# Reading a minibinder's interface, round by round

The target is a DUF7674 domain-containing protein from Rhodobacterales.

Target sequence: MLTQFTLLDDLRATCPDFAPQIDAFVALYGPRPDLPLYLLMGDLVVTCSQRLAAGHEDGVQRLFDQIERWIATGDRYVHDLAIAGFLEDAQNANLHRGTAPADFLRFLGPRSARSWQHVQAFWTRGMPIPRE

Starting binder sequence: DEDKEEKLAALRAIMQDARAKESELSDRLEAIADDGGDSEEAAELKKELVEARKIKKSAFGERFRLQN

Computed backbone of the complex, before any changes:
């Protein structure tokens, strides 16, 4: 099962485009077992936006595929991180560099698309954000 | 019931405030970078940004637990 303790090694392997950023994050905050992974999610969103604006979609799709997998098969921490961390940050226009949140919609899988809508409804209408 | 709904509303207000602070600090950091700004000032703002994100994420976690 994917956990907060195995997540970064898995992410380096599945999303090599982001490996240098993950290494820099670990160098800044670690090594430690309680790395602030929610902060990393914001950094990943900025990078996804920058890559998408530059026309590099494959790496962006790979990261969003992992977010889908985190929701489907991660433990509770990883599941919540995908939704409340990554998807919430991905909707934050201040983290976009030449893109808008709507530009990420086509990369979402079925679970992350539902969660995206729930996060959006929370901010606009105060609706609850259920787990998948 | 009413206590649960009140707690959920309070948590949402905390999340809204923290998100607004996050946006403000992000704008200030971008402005400093555009001006070739002082790395010491940027480091302090990054610390405040980290704290705002921690507050937001803690409230998210608590709200998830309360609703589920």
């Amino acid at each position: 099962m994917l956990t907060q303790f195995t997540l970064l090694d898995d992410l380096r392997a599945t999303c090599p485009d982001f490996a240098p950023q993950i290494d820099a994050f670990v160098a800044l905050y670690g090594p430690r077992p309680d790395l602030p992974l929610y902060l990393l999610m914001g950094d990943l969103v900025v990078t996804c936006s920058q890559r998408l604006a530059a026309g590099h979609e494959d790496g962006v799709q790979r990261l969003f595929d992992q977010i889908e997998r985190w929701i489907a098969t991660g433990d509770r921490y990883v599941h919540d991180l995908a939704i409340a961390g990554f998807l919430e940050d991905a909707q934050n226009a201040n983290l976009h560099r030449g893109t808008a949140p709507a530009d990420f919609l086509r990369f979402l899988g079925p679970r992350s698309a539902r969660s995206w809508q729930h996060v959006q409804a929370f901010w606009t209408r105060g609706m609850p954000i259920p787990r998948e | 019931d009413e206590d649960k709904e009140e707690k959920l509303a309070a948590l949402r207000a905390i999340m809204q405030d923290a998100r607004a602070k996050e946006s403000e600090l992000s704008d200030r950091l971008e402005a400093i970078a555009d001006d070739g700004g002082d790395s010491e000032e940027a480091a302090e703002l990054k610390k405040e940004l980290v704290e705002a994100r921690k507050i937001k994420k803690s409230a998210f976690g608590e709200r998830f637990r309360l609703q589920n």

Every structure and every change in binding described here is computed rather than measured.

## Round 1

Say we engineer F to V at position 60 into the starting binder, our current lead. Predicted gain, loss, or no real change in binding?

Result: A predicted loss, so the lead stands. From the binder's second helix, F60 packs against target A84, E88, F122, W123 and I129. The valine version yields no reliable model of the complex. Valine is probably too small to fill this largely hydrophobic site.

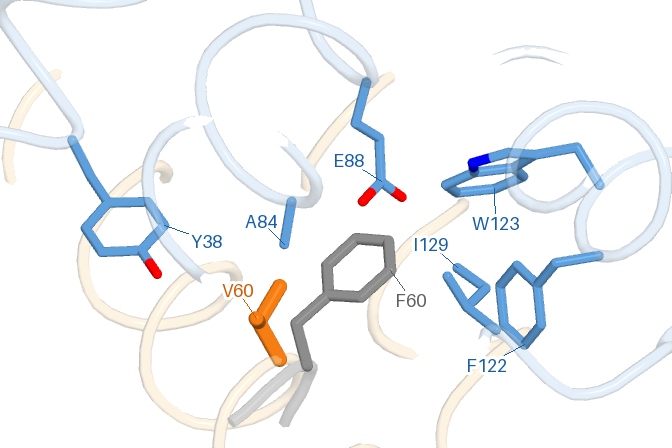
F to V at binder position 60, with the old side chain gray, the new one orange, and target residues including A84, F122 and W123 blue. Each close-up shows one of several predicted models, with close polar atoms joined by dashes; only those that persist from model to model count as bonds in the text.

## Round 2

Does D to S at position 27 hurt or help predicted binding?

Result: Neither, and the lead stays. Both side chains only graze target N94 from the first helix, so the charge here seems unimportant.

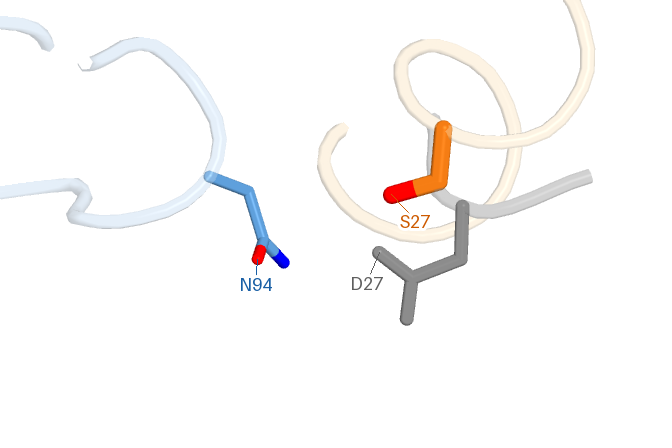
D to S at binder position 27, with target N94.

## Round 3

Could you tell me whether V to S at position 50 improves predicted affinity?

Result: No, predicted affinity is steady, and valine stays. V50, in the second helix, rests against target L39, while serine makes no lasting contact. That hydrophobic touch looks dispensable, though new contacts elsewhere may compensate.

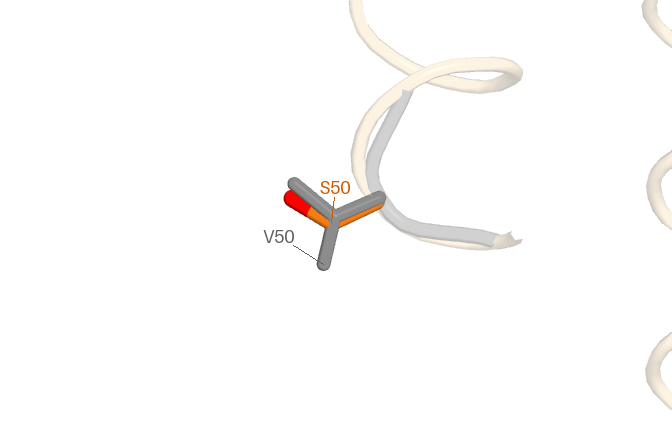
S replacing V at binder position 50, with the old binder overlaid on the new pose and no target residue near enough to draw.

## Round 4

Say we introduce S to G at position 23. Predicted gain, loss, or no real change?

Result: No real change is predicted, so the lead stands. Glycine gives up this first-helix serine's hydrogen bond to target N94, while binder R19 picks up contacts with target Q91 and N92. The serine's bond appears optional.

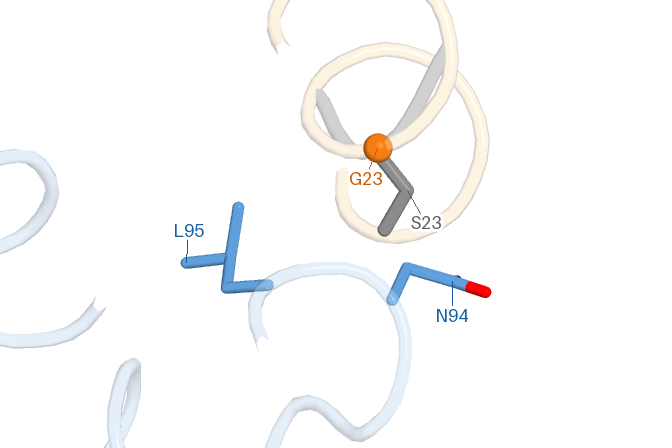
S to G at binder position 23, with target N94 and L95 and the old binder overlaid on the new pose.

## Round 5

Does R to Y at position 65 hurt or help modelled binding?

Result: Neither, and arginine stays. R65, late in the second helix, only brushes target R131. The tyrosine version cannot be placed reliably on the target, so this tie is doubtful.

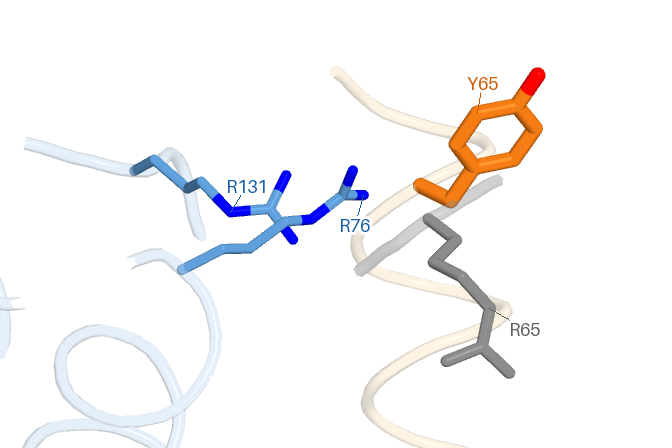
R to Y at binder position 65, with target R76 and R131.

## Round 6

Would R to Y at position 12 improve predicted affinity?

Result: No, predicted affinity holds steady, as does the lead. From the first helix, tyrosine keeps arginine's packing on target F122 and G126 and its hydrogen bond to the F122 backbone, losing the bond to W123. Binder R19 also loses its salt bridge to target E88, at no evident net cost.

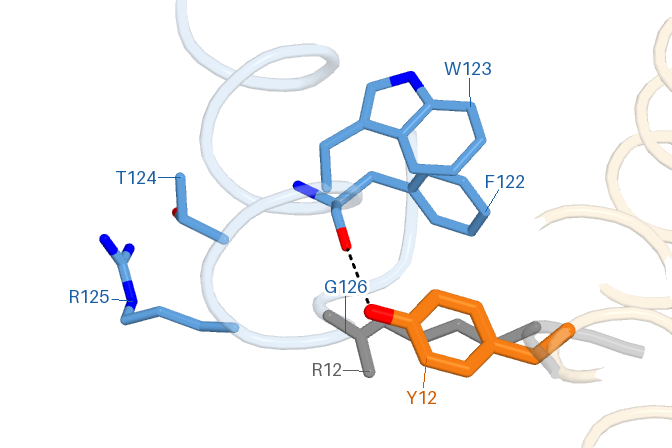
R to Y at binder position 12, with target F122, W123 and G126.

## Round 7

Suppose we make R to V at position 19. Predicted gain, loss, or no real change?

Result: A predicted loss, and arginine stays. R19 extends from the first helix to pair with target E88 and lie against W123. With valine, no dependable pose emerges. Since round 6 tolerates losing the salt bridge, arginine's reach to W123 may matter more than its charge.

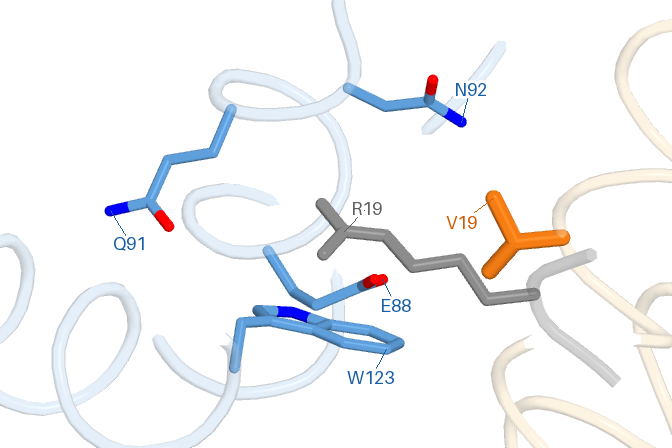
R to V at binder position 19, with target E88, Q91, N92 and W123.

## Round 8

Does G to V at position 61 hurt or help predicted binding?

Result: It helps greatly in the prediction, and this design becomes the current lead. Glycine offers the target no steady contact from the second helix, whereas valine packs against target Y38. It probably fills an empty spot beside the ring, and replacing flexible glycine may also steady the helix. Elsewhere, binder E22 gains a hydrogen bond to target N92, and binder R53 settles against target L95.

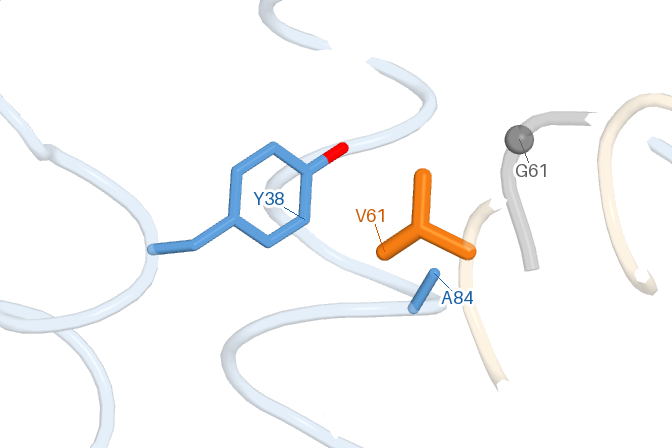
G to V at binder position 61, with target Y38 and A84.

## Round 9

Can you tell me whether R to T at position 53 improves predicted affinity?

Result: No, predicted affinity drops, and the lead stands. R53, in the second helix, packs on target L95, although it sits near the like charge of target R97. Threonine escapes that repulsion but seems too short to keep any contact. Binder E22 and S23 also lose their hydrogen bonds to the target.

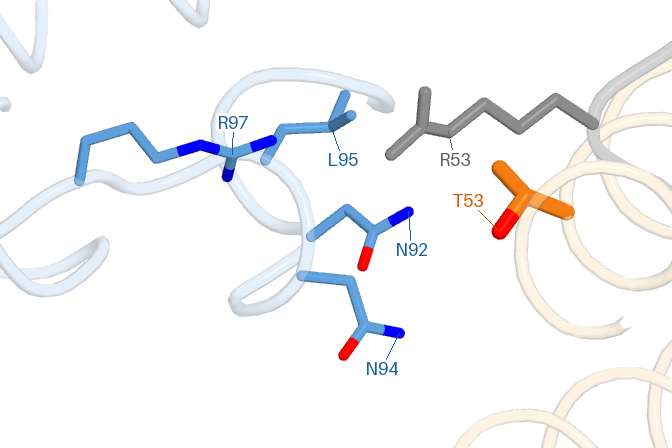
R to T at binder position 53, with target N92, N94, L95 and R97.

## Round 10

Say we engineer R to F at position 63. Predicted gain, loss, or no real change?

Result: A large predicted gain, making this the current lead, with V61 carried along. Both side chains pack on target F122 from the second helix. Phenylalanine sacrifices a hydrogen bond to the target's G126 backbone, but its ring likely suits the aromatic neighbor better. Binder F64, Q67 and N68 also gain contacts along the target's I129 to R131 loop.

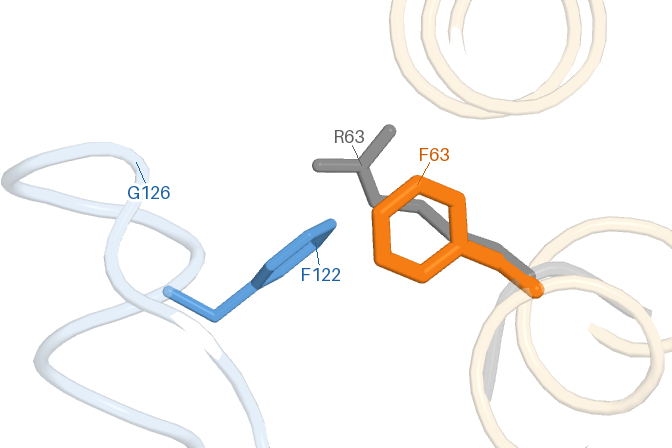
R to F at binder position 63, with target F122 and G126.

## Round 11

Does R to K at position 65 hurt or help computed binding?

Result: Neither, so arginine remains. Lysine keeps the positive charge and, like arginine, only skims target Y38, D80 and R131. This position appears peripheral.

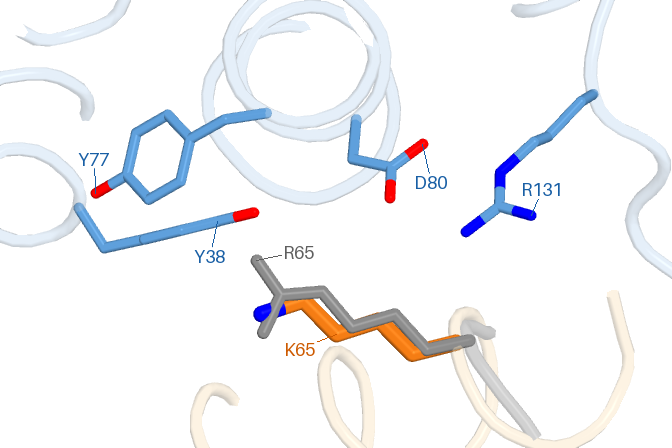
R to K at binder position 65, with target Y38, Y77, D80 and R131.

## Round 12

Would F to A at position 63 improve predicted affinity?

Result: No, predicted affinity falls, and F63 stays. Alanine loses the contact with target F122. Together with round 10, this suggests that the ring itself contributes, beyond any benefit of removing arginine.

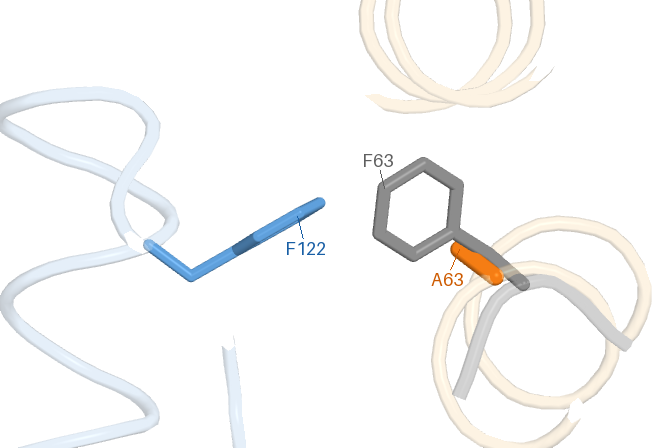
F to A at binder position 63, with target F122.

## Round 13

Say we introduce N to F at position 68. Predicted gain, loss, or no real change?

Result: A predicted loss, leaving the lead unchanged. N68, the binder's last residue, lies just past the second helix and hydrogen-bonds to the backbone of target I129 and R131. Phenylalanine packs along that loop but loses both bonds, and packing seems a poor substitute.

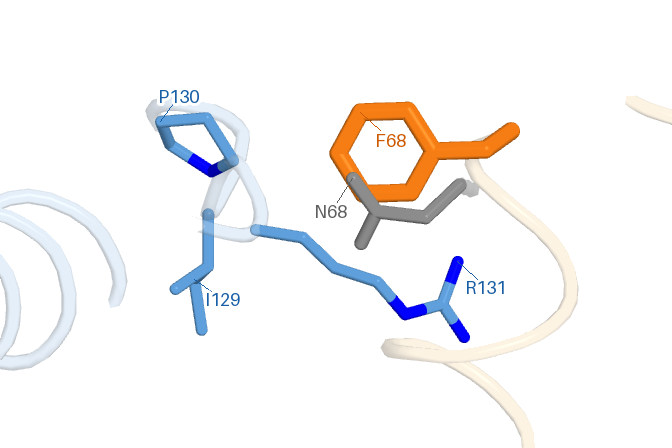
N to F at binder position 68, with target I129, P130 and R131.

## Round 14

Does R to N at position 53 hurt or help predicted binding?

Result: It hurts badly in the prediction, so the lead stands. Asparagine gives up the packing on target L95 and merely grazes N92. Short reach again seems to blame, though the contacts don't explain why the loss is so large.

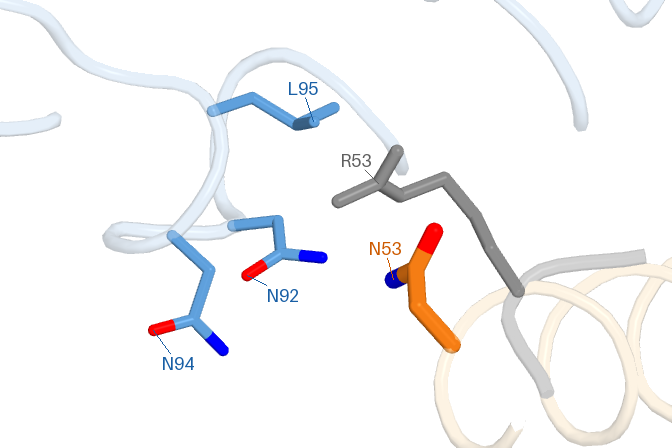
R to N at binder position 53, with target N92, N94 and L95.

## Round 15

Could you tell me whether N to M at position 68 improves predicted affinity?

Result: No, predicted affinity drops, and N68 stays. Methionine packs only on target R131 and loses both backbone hydrogen bonds. With two hydrophobic replacements faring worse, asparagine's polar amide is probably what suits this loop.

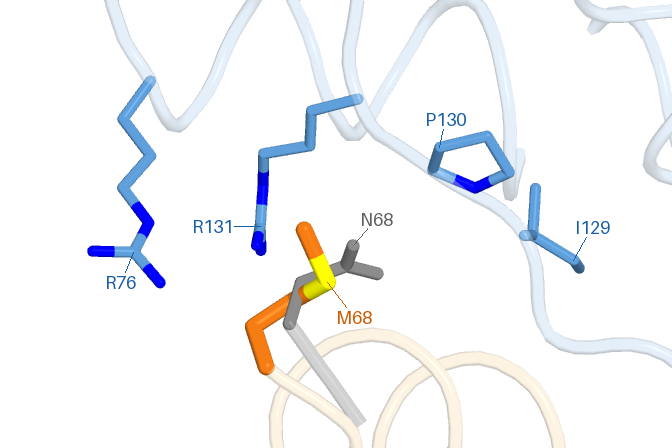
N to M at binder position 68, with target R76, I129, P130 and R131.

## Round 16

Suppose we make R to Y at position 53. Predicted gain, loss, or no real change?

Result: A predicted gain, and Y53 joins V61 and F63 in the current lead. Tyrosine trades arginine's contact with target L95 for packing and a hydrogen bond with target D89. It apparently has the reach that threonine and asparagine lack, plus a well-placed hydroxyl.

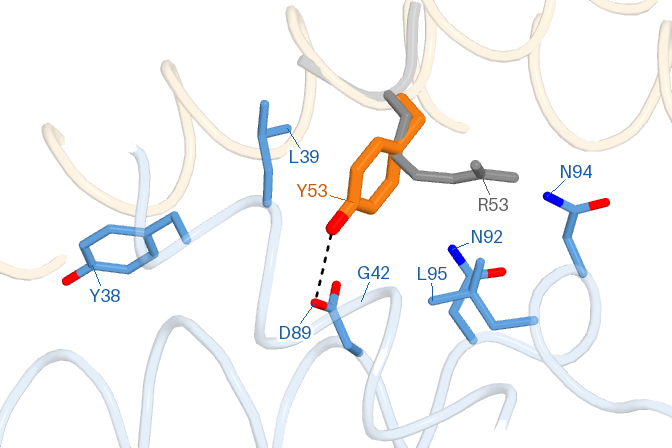
R to Y at binder position 53, with target residues including L39, D89 and L95.

## Round 17

Does E to D at position 22 hurt or help modelled binding?

Result: It hurts modelled binding, so E22 stays. The shorter side chain shifts this first-helix hydrogen bond from target N92 to N94, and binder K54 and K57 lose their packing on target L39 and Y38, respectively. The charge is unchanged, so length likely matters.

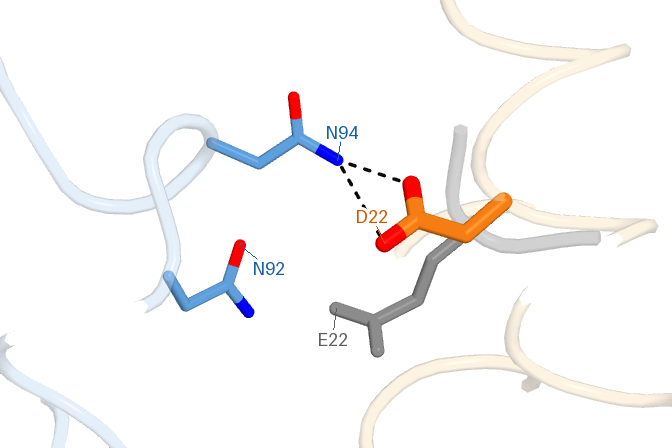
E to D at binder position 22, with target N92 and N94.

## Round 18

Would F to M at position 64 improve predicted affinity?

Result: No, predicted affinity drops, and the lead stands. From the second helix, F64 packs on target D80, I83, A84 and I129 to R131. Methionine keeps only the packing on D80, A84 and I129, and binder N68 loses its bonds to the target's I129 and R131 backbone. A new backbone hydrogen bond from M64 to target R131 apparently cannot replace the broad ring.

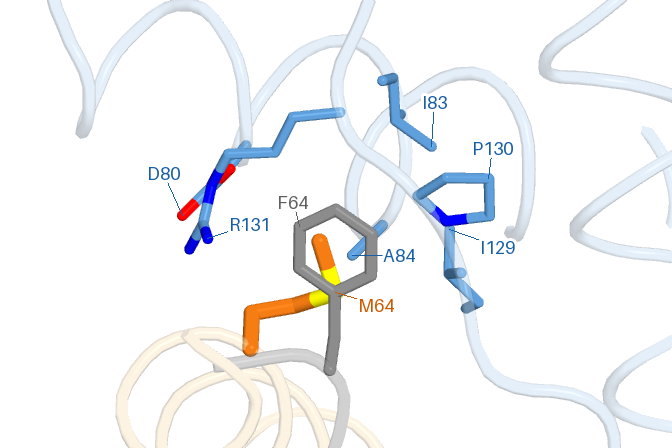
F to M at binder position 64, with target D80, I83, A84 and I129 to R131.

## Round 19

Say we engineer M to A at position 15. Predicted gain, loss, or no real change?

Result: No real change is predicted, so methionine stays. In the first helix, alanine loses contact with target F122 but still touches W123. New contacts from binder R12 and Q16 may make up the difference.

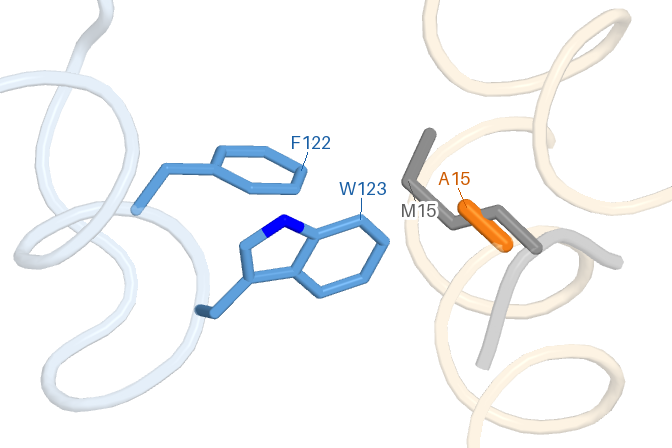
M to A at binder position 15, with target F122 and W123.

## What this target wants

The best design comes from round 16 and is predicted to bind far better than the start, with a confidently modelled interface. It carries G to V at position 61, R to F at position 63 and R to Y at position 53.

Final binder sequence: DEDKEEKLAALRAIMQDARAKESELSDRLEAIADDGGDSEEAAELKKELVEAYKIKKSAFVEFFRLQN

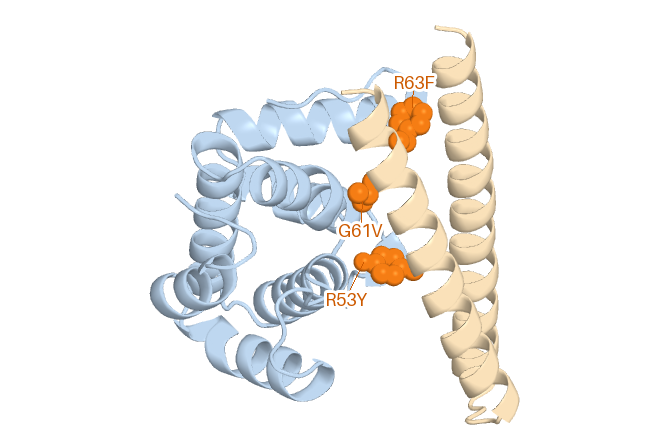
The final complex, with the target pale blue, the binder pale orange and the mutated side chains as orange spheres.

The predictions favor a hydrophobic face on the binder's second helix. F60 and F64 cover the patch around target A84 and I129, F63 meets target F122, and V61 sits against target Y38. Binder K56 and K57 form salt bridges with the target's acidic E88 and D89 patch, though neither is tested by mutation.

Around that core, the predictions favor reach and well-placed polar groups: binder Y53 for target D89, R19 for target W123, E22 for target N92, and N68 for the backbone of the target's final loop. Binder positions 12, 15, 23, 27, 50 and 65 tolerate the mutations tried, with doubt about tyrosine at 65.

The predictions argue against giving up the rings at binder positions 60, 63 and 64, shortening the side chains at 19, 22 and 53, leaving glycine at 61, or putting a hydrophobic residue at 68.